# Minibinder interface review: a NUDIX domain-containing protein

The target is a NUDIX domain-containing protein from Alphaproteobacteria.

Target sequence: METPKKVCPVVFRLCDGQPEVLAFTHPSAGKQFVKGGIKAGESPVEAAIRELREESGIRASLPLDSLGHFQIGETRARWLFFAGKVPDLPDSWRHQTEDDFGHTFAFFWHPLSQPLNLDWHSVFHEAFAFFAPRLLAKRPQNLRS

Starting binder sequence: MKKKKFFSFSSDKKDFDGIFKILLRVFKVFLEGLKDSDGEDFEEYLIYFLLYMINYFRYFLRQLYKKHNKNRSRRRKRWL

A model of the two together, with the target as the first chain:
């Protein structure tokens, strides 16, 4: 099986009862969700936690629920989706990535009810269509109760 | 304008065809979710799916209209 694999750790919150997911603006590549490859010897969950830290600066250990997987885009890469909440995150922030040429990503929250626009590459349109309704189906009942 | 590192320049060369492909792929992803949504969540999923697709399509139509109107104001009365 030589299909490339990626993880997509979906961080969500409720804002006035409305679910929102974490996203960012890349300085030259538009809007994205956090995603990344899996390193040799790394479990998918470990990769998801690492990608969150590297791309967003989020360092919390969080319980992740699998949302399943799907082949995304023309490369047919298999994306493994995870969902989790991280308390006390700001409404926005900037994070410089850990690589040598580090990009500064601008993080924001995107309502699940709002379709993506053309600022997003097609792979993220597919990813959102996959995970958004599944996240709604798993809405934690204790968030509002 | 064209600062896409690992996206390649898909948005430039496949304007309408690219938008239509995105719409179809999103539709397919939602249909797969219908097969997975058994039991009590089916109606909520279906409503979310239909509303999302309607809004998605309206958004893309508005983008096409904006591009058409911008071209008319700059290129007289041409539509690409």
């Amino acid at each position: 099986m030589e299909t490339p694999k990626k993880v997509c750790p979906v961080v969500f919150r409720l804002c006035d009862g409305q679910p929102e997911v974490l996203a960012f603006t890349h300085p030259s590549a538009g809007k994205q969700f956090v995603k990344g490859g899996i390193k040799a010897g790394e479990s998918p969950v470990e990769a998801a936690i690492r990608e969150l830290r590297e791309e967003s600066g989020i360092r919390a250990s969080l319980p992740l629920d699998s949302l399943g997987h799907f082949q995304i885009g023309e490369t047919r890469a298999r994306w493994l989706f995870f969902a989790g909440k991280v308390p006390d995150l700001p409404d926005s922030w900037r994070h410089q990535t850990e690589d040598d040429f580090g990009h500064t990503f601008a993080f924001f929250w995107h309502p699940l009810s709002q379709p993506l626009n053309l600022d997003w590459h097609s792979v993220f349109h597919e990813a959102f269509a996959f995970f958004a309704p599944r996240l709604l189906a798993k809405r934690p009942q204790n968030l509002r109760s | 304008m064209k600062k896409k590192k690992f996206f390649s320049f898909s948005s430039d060369k496949k304007d309408f065809d690219g938008i239509f492909k995105i719409l179809l792929r999103v539709f397919k992803v939602f249909l797969e979710g219908l097969k997975d949504s058994d039991g009590e969540d089916f109606e909520e999923y279906l409503i979310y799916f239909l509303l999302y697709m309607i809004n998605y399509f309206r958004y893309f139509l508005r983008q096409l209209y904006k591009k058409h109107n911008k071209n008319r104001s700059r290129r007289r009365k041409r539509w690409l």

All structures here are computed, and the effects on binding are estimates drawn from them, untested by experiment.

## Target Pro133 and Arg134, and the binder's N-terminal end

Step 1 introduced Gly18Lys + Asp41Leu + Tyr48Leu, with a positive predicted effect, and became the current lead. In the binder's second helix, Tyr48 had hydrogen-bonded to the backbone of target Leu112 and rested on Ala132, Pro133 and Leu136; Leu48 lay against target Phe128 and Pro133. Loop residue Asp41 had grazed target Ala137, whereas Leu41 packed on Arg134. Position 18 had no steady contact either way. The pose shifted, and binder Tyr45 gained a hydrogen bond to target Arg134. Leucine may suit these nonpolar surfaces, including arginine's aliphatic stem, but no single mutation can be credited.

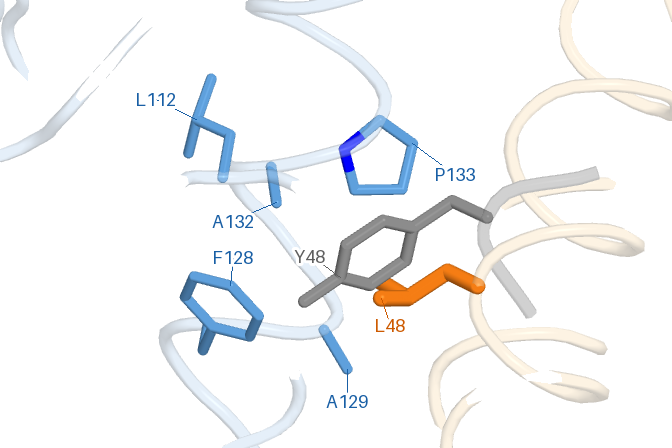
Tyr48Leu near target Phe128 and Pro133, with the old side chain gray, the new one orange and target residues blue. Dashes in these pictures mark polar contacts in a single prediction; the text follows the consensus of the predictions, so the two can differ.

In step 2, Phe6Lys had an essentially neutral predicted effect and was not kept. Neither side chain made steady contact from this early position in the first helix, although binder Tyr56 lost its packing on target Asn117.

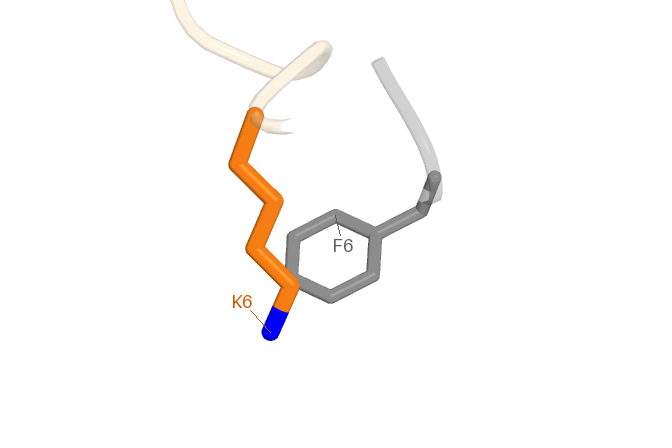
Phe6Lys, with no target residue close enough to be drawn.

For Asp36Phe, step 3, the predicted effect was strongly negative. Asp36, in the first helix, had only brushed target Arg134. The ring packed on that arginine, but binder Tyr45 lost its hydrogen bond to it, and the binder's Val29 and Glu44 came off target Glu126 and Pro133, respectively. A bulky neutral group probably suited this spot less than a small acid beside a positive charge.

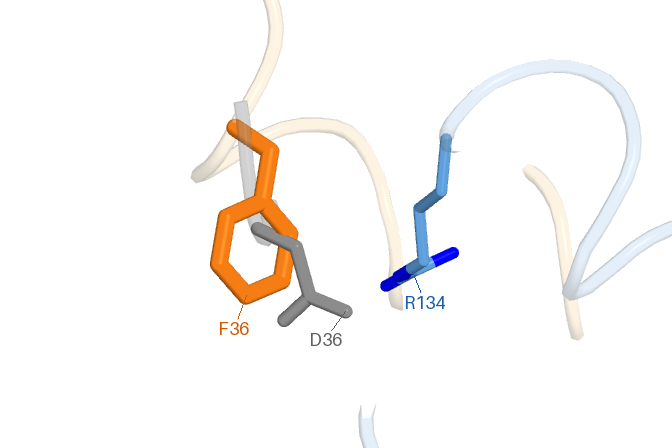
Asp36Phe beside target Arg134.

## The surface from target Pro115 to Ala132

Step 4, Gly33Tyr + Tyr52Trp + Asn55Leu, had a large negative predicted effect. In the current lead, Gly33 skimmed target Arg134 and Asn55 lay on target Pro115. Tyr52, in the second helix, packed on target Pro115, His125 and Phe128 while hydrogen-bonding to His125 and the Leu116 backbone. The variant could not be placed reliably, so its contacts offered no explanation.

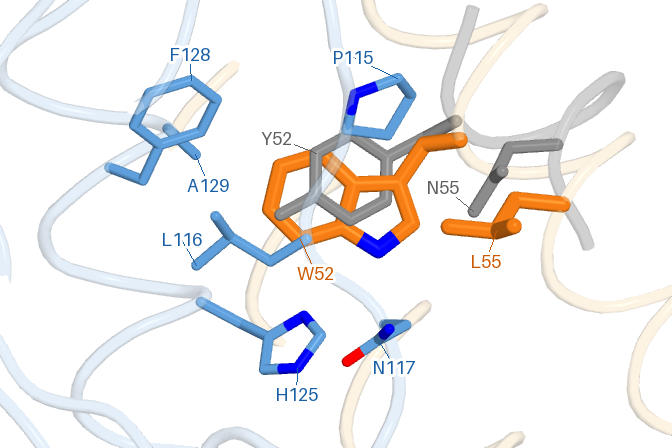
Tyr52Trp and Asn55Leu with target Pro115, Leu116, His125 and Phe128.

Ser8Val + Leu51Ile + Tyr52Trp followed in step 5, and the predicted effect was sharply negative. Position 8 stayed out of contact, while Ile51 gave up leucine's packing on target Pro115. Trp52 lay on target Phe128, Ala129 and Ala132 without either of tyrosine's hydrogen bonds, and the binder's Tyr56 and Tyr59 left target Leu118. The larger ring may have disturbed its neighbors, though the other mutations could have contributed.

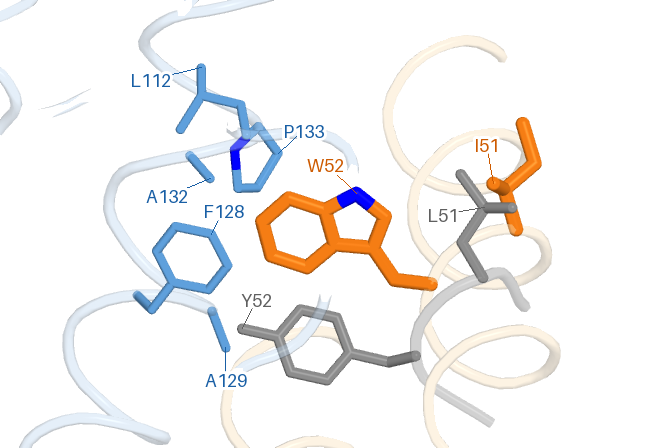
Tyr52Trp and Leu51Ile near target Phe128, Ala129 and Ala132.

Step 6 tested Tyr56Asn alone, with a strongly negative predicted effect. One helical turn beyond position 52, Tyr56 had hydrogen-bonded to the backbone of target Leu116 and packed on Asn117 and Leu118. Asparagine made no steady contact. Although it can form hydrogen bonds, it presumably lacked the reach and broad surface to engage this target loop.

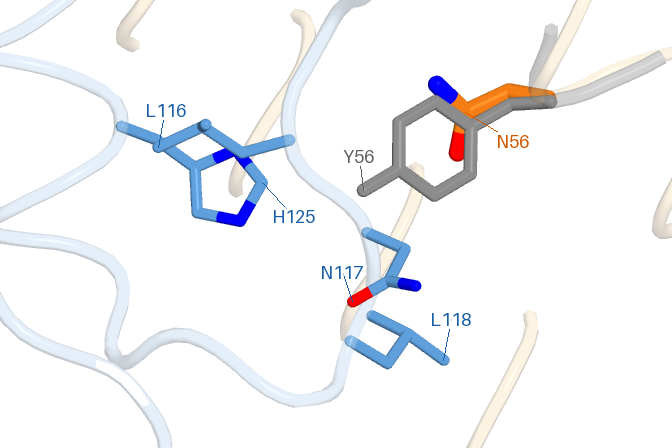
Tyr56Asn beside target Leu116, Asn117 and Leu118.

The predicted effect of step 7, Phe6Lys + Phe42Ala + Tyr52Trp, was also heavily negative. Positions 6 and 42 had no steady target contact before or after. Trp52 traded tyrosine's hydrogen bonds for one to the backbone of target Leu112 and sat on Phe128, Ala129 and Ala132, while binder Leu48 lost target Phe128. Phe6Lys had been neutral alone, which points toward the tryptophan or a loss of internal support from Phe42.

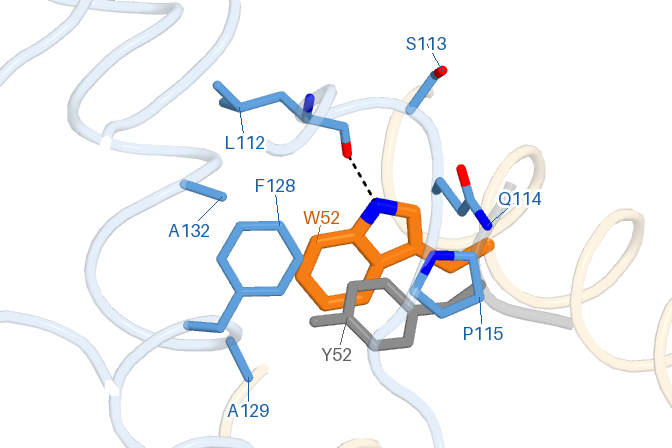
Tyr52Trp among target Leu112, Phe128, Ala129 and Ala132.

Step 8 combined Gly33Tyr + Tyr52Trp + Gln63Arg, and its predicted effect was negative by a wide margin. Tyr33 reached target Pro133, and position 63 remained out of contact. Trp52 again bonded to the target's Leu112 backbone and spread over Ser113, Pro115, Phe128, Ala129 and Ala132. Tyrosine's bonds to target Leu116 and His125 were gone, as was binder Tyr45's bond to target Arg134. Broader packing apparently did not compensate.

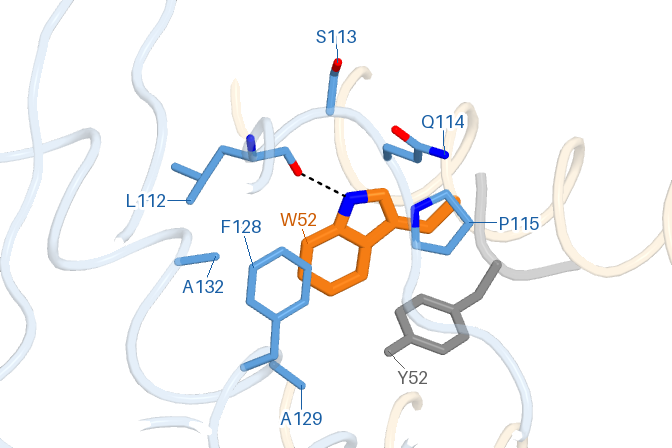
Tyr52Trp with target Leu112, Ser113, Pro115, Phe128 and Ala132.

With Leu41Arg + Tyr52Trp + Tyr56Lys in step 9, the predicted effect was strongly negative. No dependable pose emerged. The mutations removed both tyrosines that had bonded to the target's Leu116 backbone and put a positive charge where leucine had touched target Arg134. Any of these could have hurt.

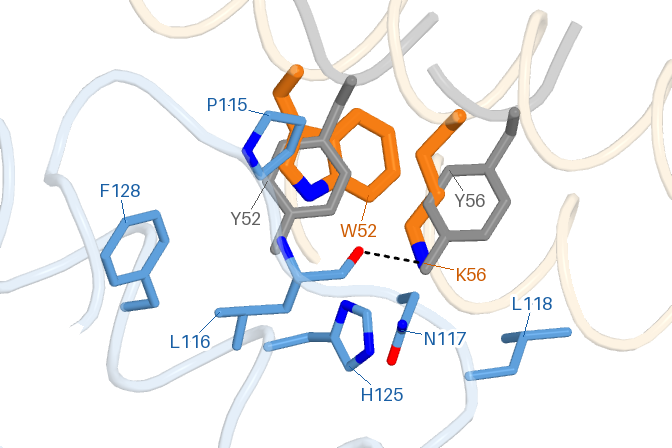
Tyr52Trp and Tyr56Lys near target Leu116, Leu118 and His125.

Tyr59Ile, step 10, produced a negative predicted effect. Tyr59, farther along the second helix, had packed on target Leu118, but the shorter, branched isoleucine made no steady contact. Binder Tyr56 also exchanged its bond to the target's Leu116 backbone for one to His125 and lost Asn117. Hydrophobicity without reach seemed insufficient here.

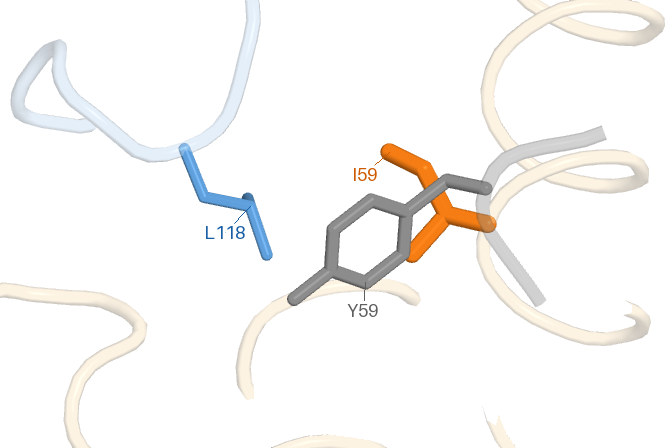
Tyr59Ile beside target Leu118.

Step 11 brought Val26Gln + Glu32Trp + Tyr52Leu and a large negative predicted effect. In the first helix, Val26 had packed on target His125 and Ala129, and Glu32 on target Phe70. The variant's placement was too uncertain to assign new contacts. Leucine cannot supply tyrosine's side-chain hydrogen bonds, but that loss could not be separated from the other changes.

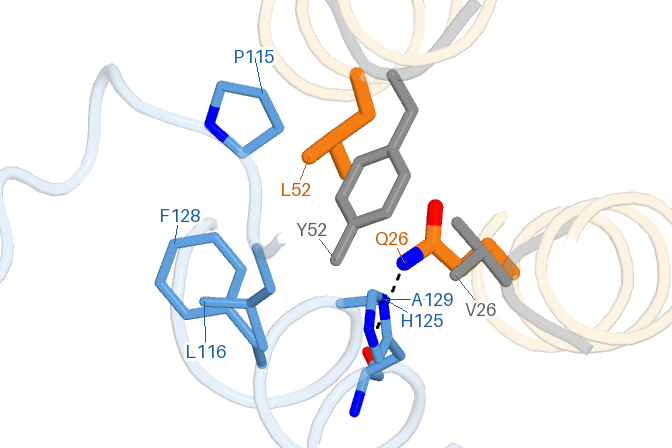
Tyr52Leu and Val26Gln with target Pro115, His125, Phe128 and Ala129.

In step 12, Phe30His + Glu44Arg + Tyr52Asn had a sharply negative predicted effect. His30 kept phenylalanine's contact with target Ala129. Glu44 had packed on target Pro133 and Leu136, whereas Arg44 merely skimmed Leu136 and Ala137. Asn52 held none of tyrosine's contacts, and the binder's Leu48 and Leu51 lost target Phe128 and Pro115, respectively. Emptying this central site plausibly loosened the second helix, though the mutation was not isolated.

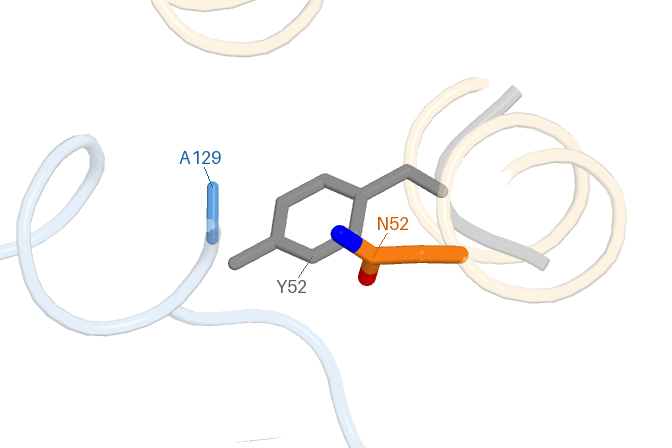
Tyr52Asn, with target Ala129 drawn.

## The edge at target Arg134

Step 13 tried Gly33Tyr by itself. The predicted effect was positive, and this design became the current lead. Like glycine, Tyr33 hardly touched target Arg134, so its own contacts did not explain the gain. Binder Tyr45 gained a hydrogen bond to the backbone of target Phe130 and binder Leu48 reached target Ala129, while the binder's Val26 and Phe30 lost target His125 and Ala129, respectively. Replacing flexible glycine may have steadied the first helix. Steps 4 and 8 had included this mutation, showing how a combination can mask a useful change.

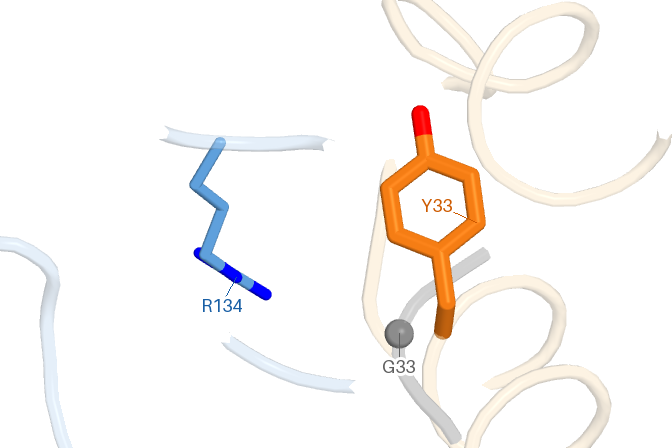
Gly33Tyr beside target Arg134.

## Around target Pro115 and Phe128

Tyr52Trp, made alone on the new lead in step 14, had a negative predicted effect. The indole bonded to the backbone of target Leu112 and packed on Phe128, Ala129, Ala132 and Pro133, abandoning Pro115, Leu116 and His125. The pose shifted: binder Tyr45 lost its bond to target Phe130, binder Leu41 left target Arg134, and binder Lys28 approached the like charge of target Arg76. This supported the inference that tyrosine's size and hydroxyl fit the site better than a larger aromatic.

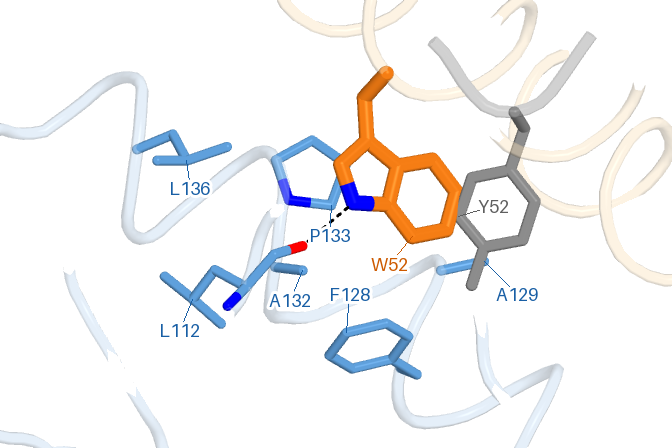
Tyr52Trp near target Leu112, Phe128, Ala129, Ala132 and Pro133.

For step 15, Glu44Ala + Tyr52Trp + Gln63Arg, the predicted effect was strongly negative. Ala44 retained glutamate's contact with target Pro133 and added Leu136 and Ala137; position 63 still made no steady contact. Trp52 kept target Pro115 and Phe128 but again bonded to Leu112 in place of Leu116 and His125. As the pose moved, binder Arg25 lost its salt bridge to target Glu74 and binder Glu32 left target Phe70. The accompanying mutations seemed to compound the cost of tryptophan.

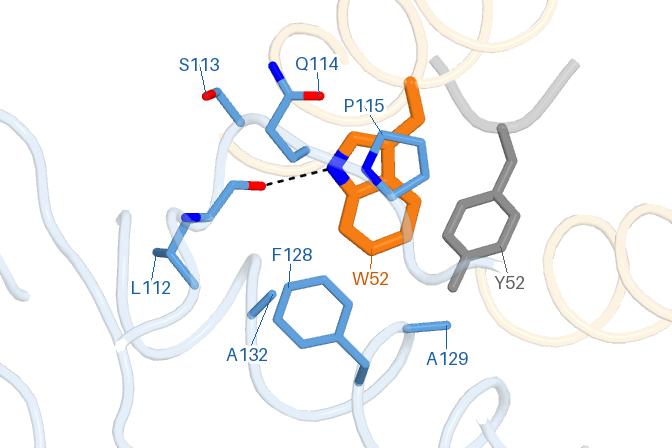
Tyr52Trp with target Leu112, Pro115, Phe128 and Ala132.

Step 16, Asn55Leu, gave a negative predicted effect. Both side chains packed on target Pro115, but with leucine, neighboring binder Tyr56 lost target Leu118 and its bond to the Leu116 backbone. Binder Tyr45 also moved its backbone bond from target Phe130 to Ala129. The bulkier nonpolar residue may have nudged the helix without improving its own contact.

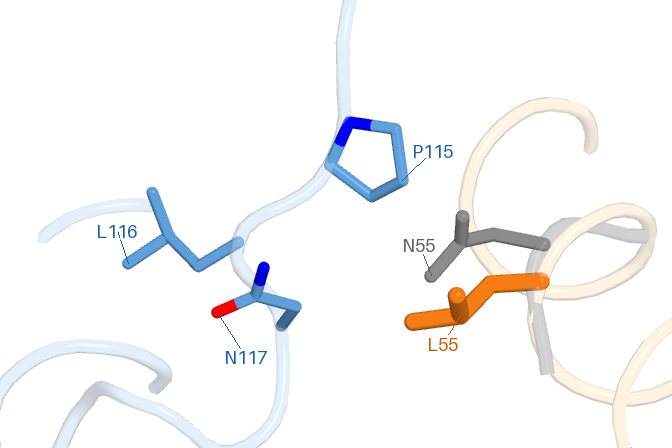
Asn55Leu beside target Pro115, Leu116 and Asn117.

## The whole interface

The best design came from step 13 and carried Gly18Lys + Gly33Tyr + Asp41Leu + Tyr48Leu. Together these had a large positive predicted effect relative to the start, and the interface was modeled with confidence.

Final binder sequence: MKKKKFFSFSSDKKDFDKIFKILLRVFKVFLEYLKDSDGELFEEYLILFLLYMINYFRYFLRQLYKKHNKNRSRRRKRWL

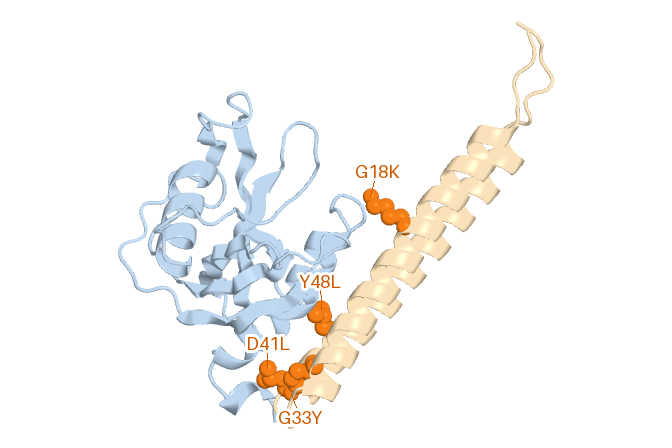
The final complex, with the target pale blue, the binder pale orange and the mutated side chains as orange spheres.

The predictions favor a row of tyrosines on the binder's second helix: Tyr52 against target Pro115, Leu116, His125 and Phe128, Tyr56 along target Leu116 to Leu118, and Tyr59 on target Leu118. They also favor Asn55 over leucine, Asp36 over phenylalanine and Tyr33 over glycine. Leucines at binder positions 41 and 48 packed on the target helix from Phe128 to Ala137, although they were adopted only as a group with Lys18, which in the final model packed on target Leu118 and bonded to its backbone.

Other contacts were never tested singly. Binder Tyr45 bonded to target Phe130 and Arg134, and binder Leu51 covered target Pro115. The first helix laid nonpolar Ile19, Ile22, Val26 and Val29 on the target, while its basic Lys21 and Arg25 paired with target Glu74, and Arg25 also with Glu126.

The models argue against shortening the side chains at binder positions 56 and 59, adding bulk at 36 or 55, and replacing Tyr52, since every design that did so had a negative predicted effect. Above all, they favor keeping the hydrogen bonds to the target's Leu116 backbone over trading them for more nonpolar contact.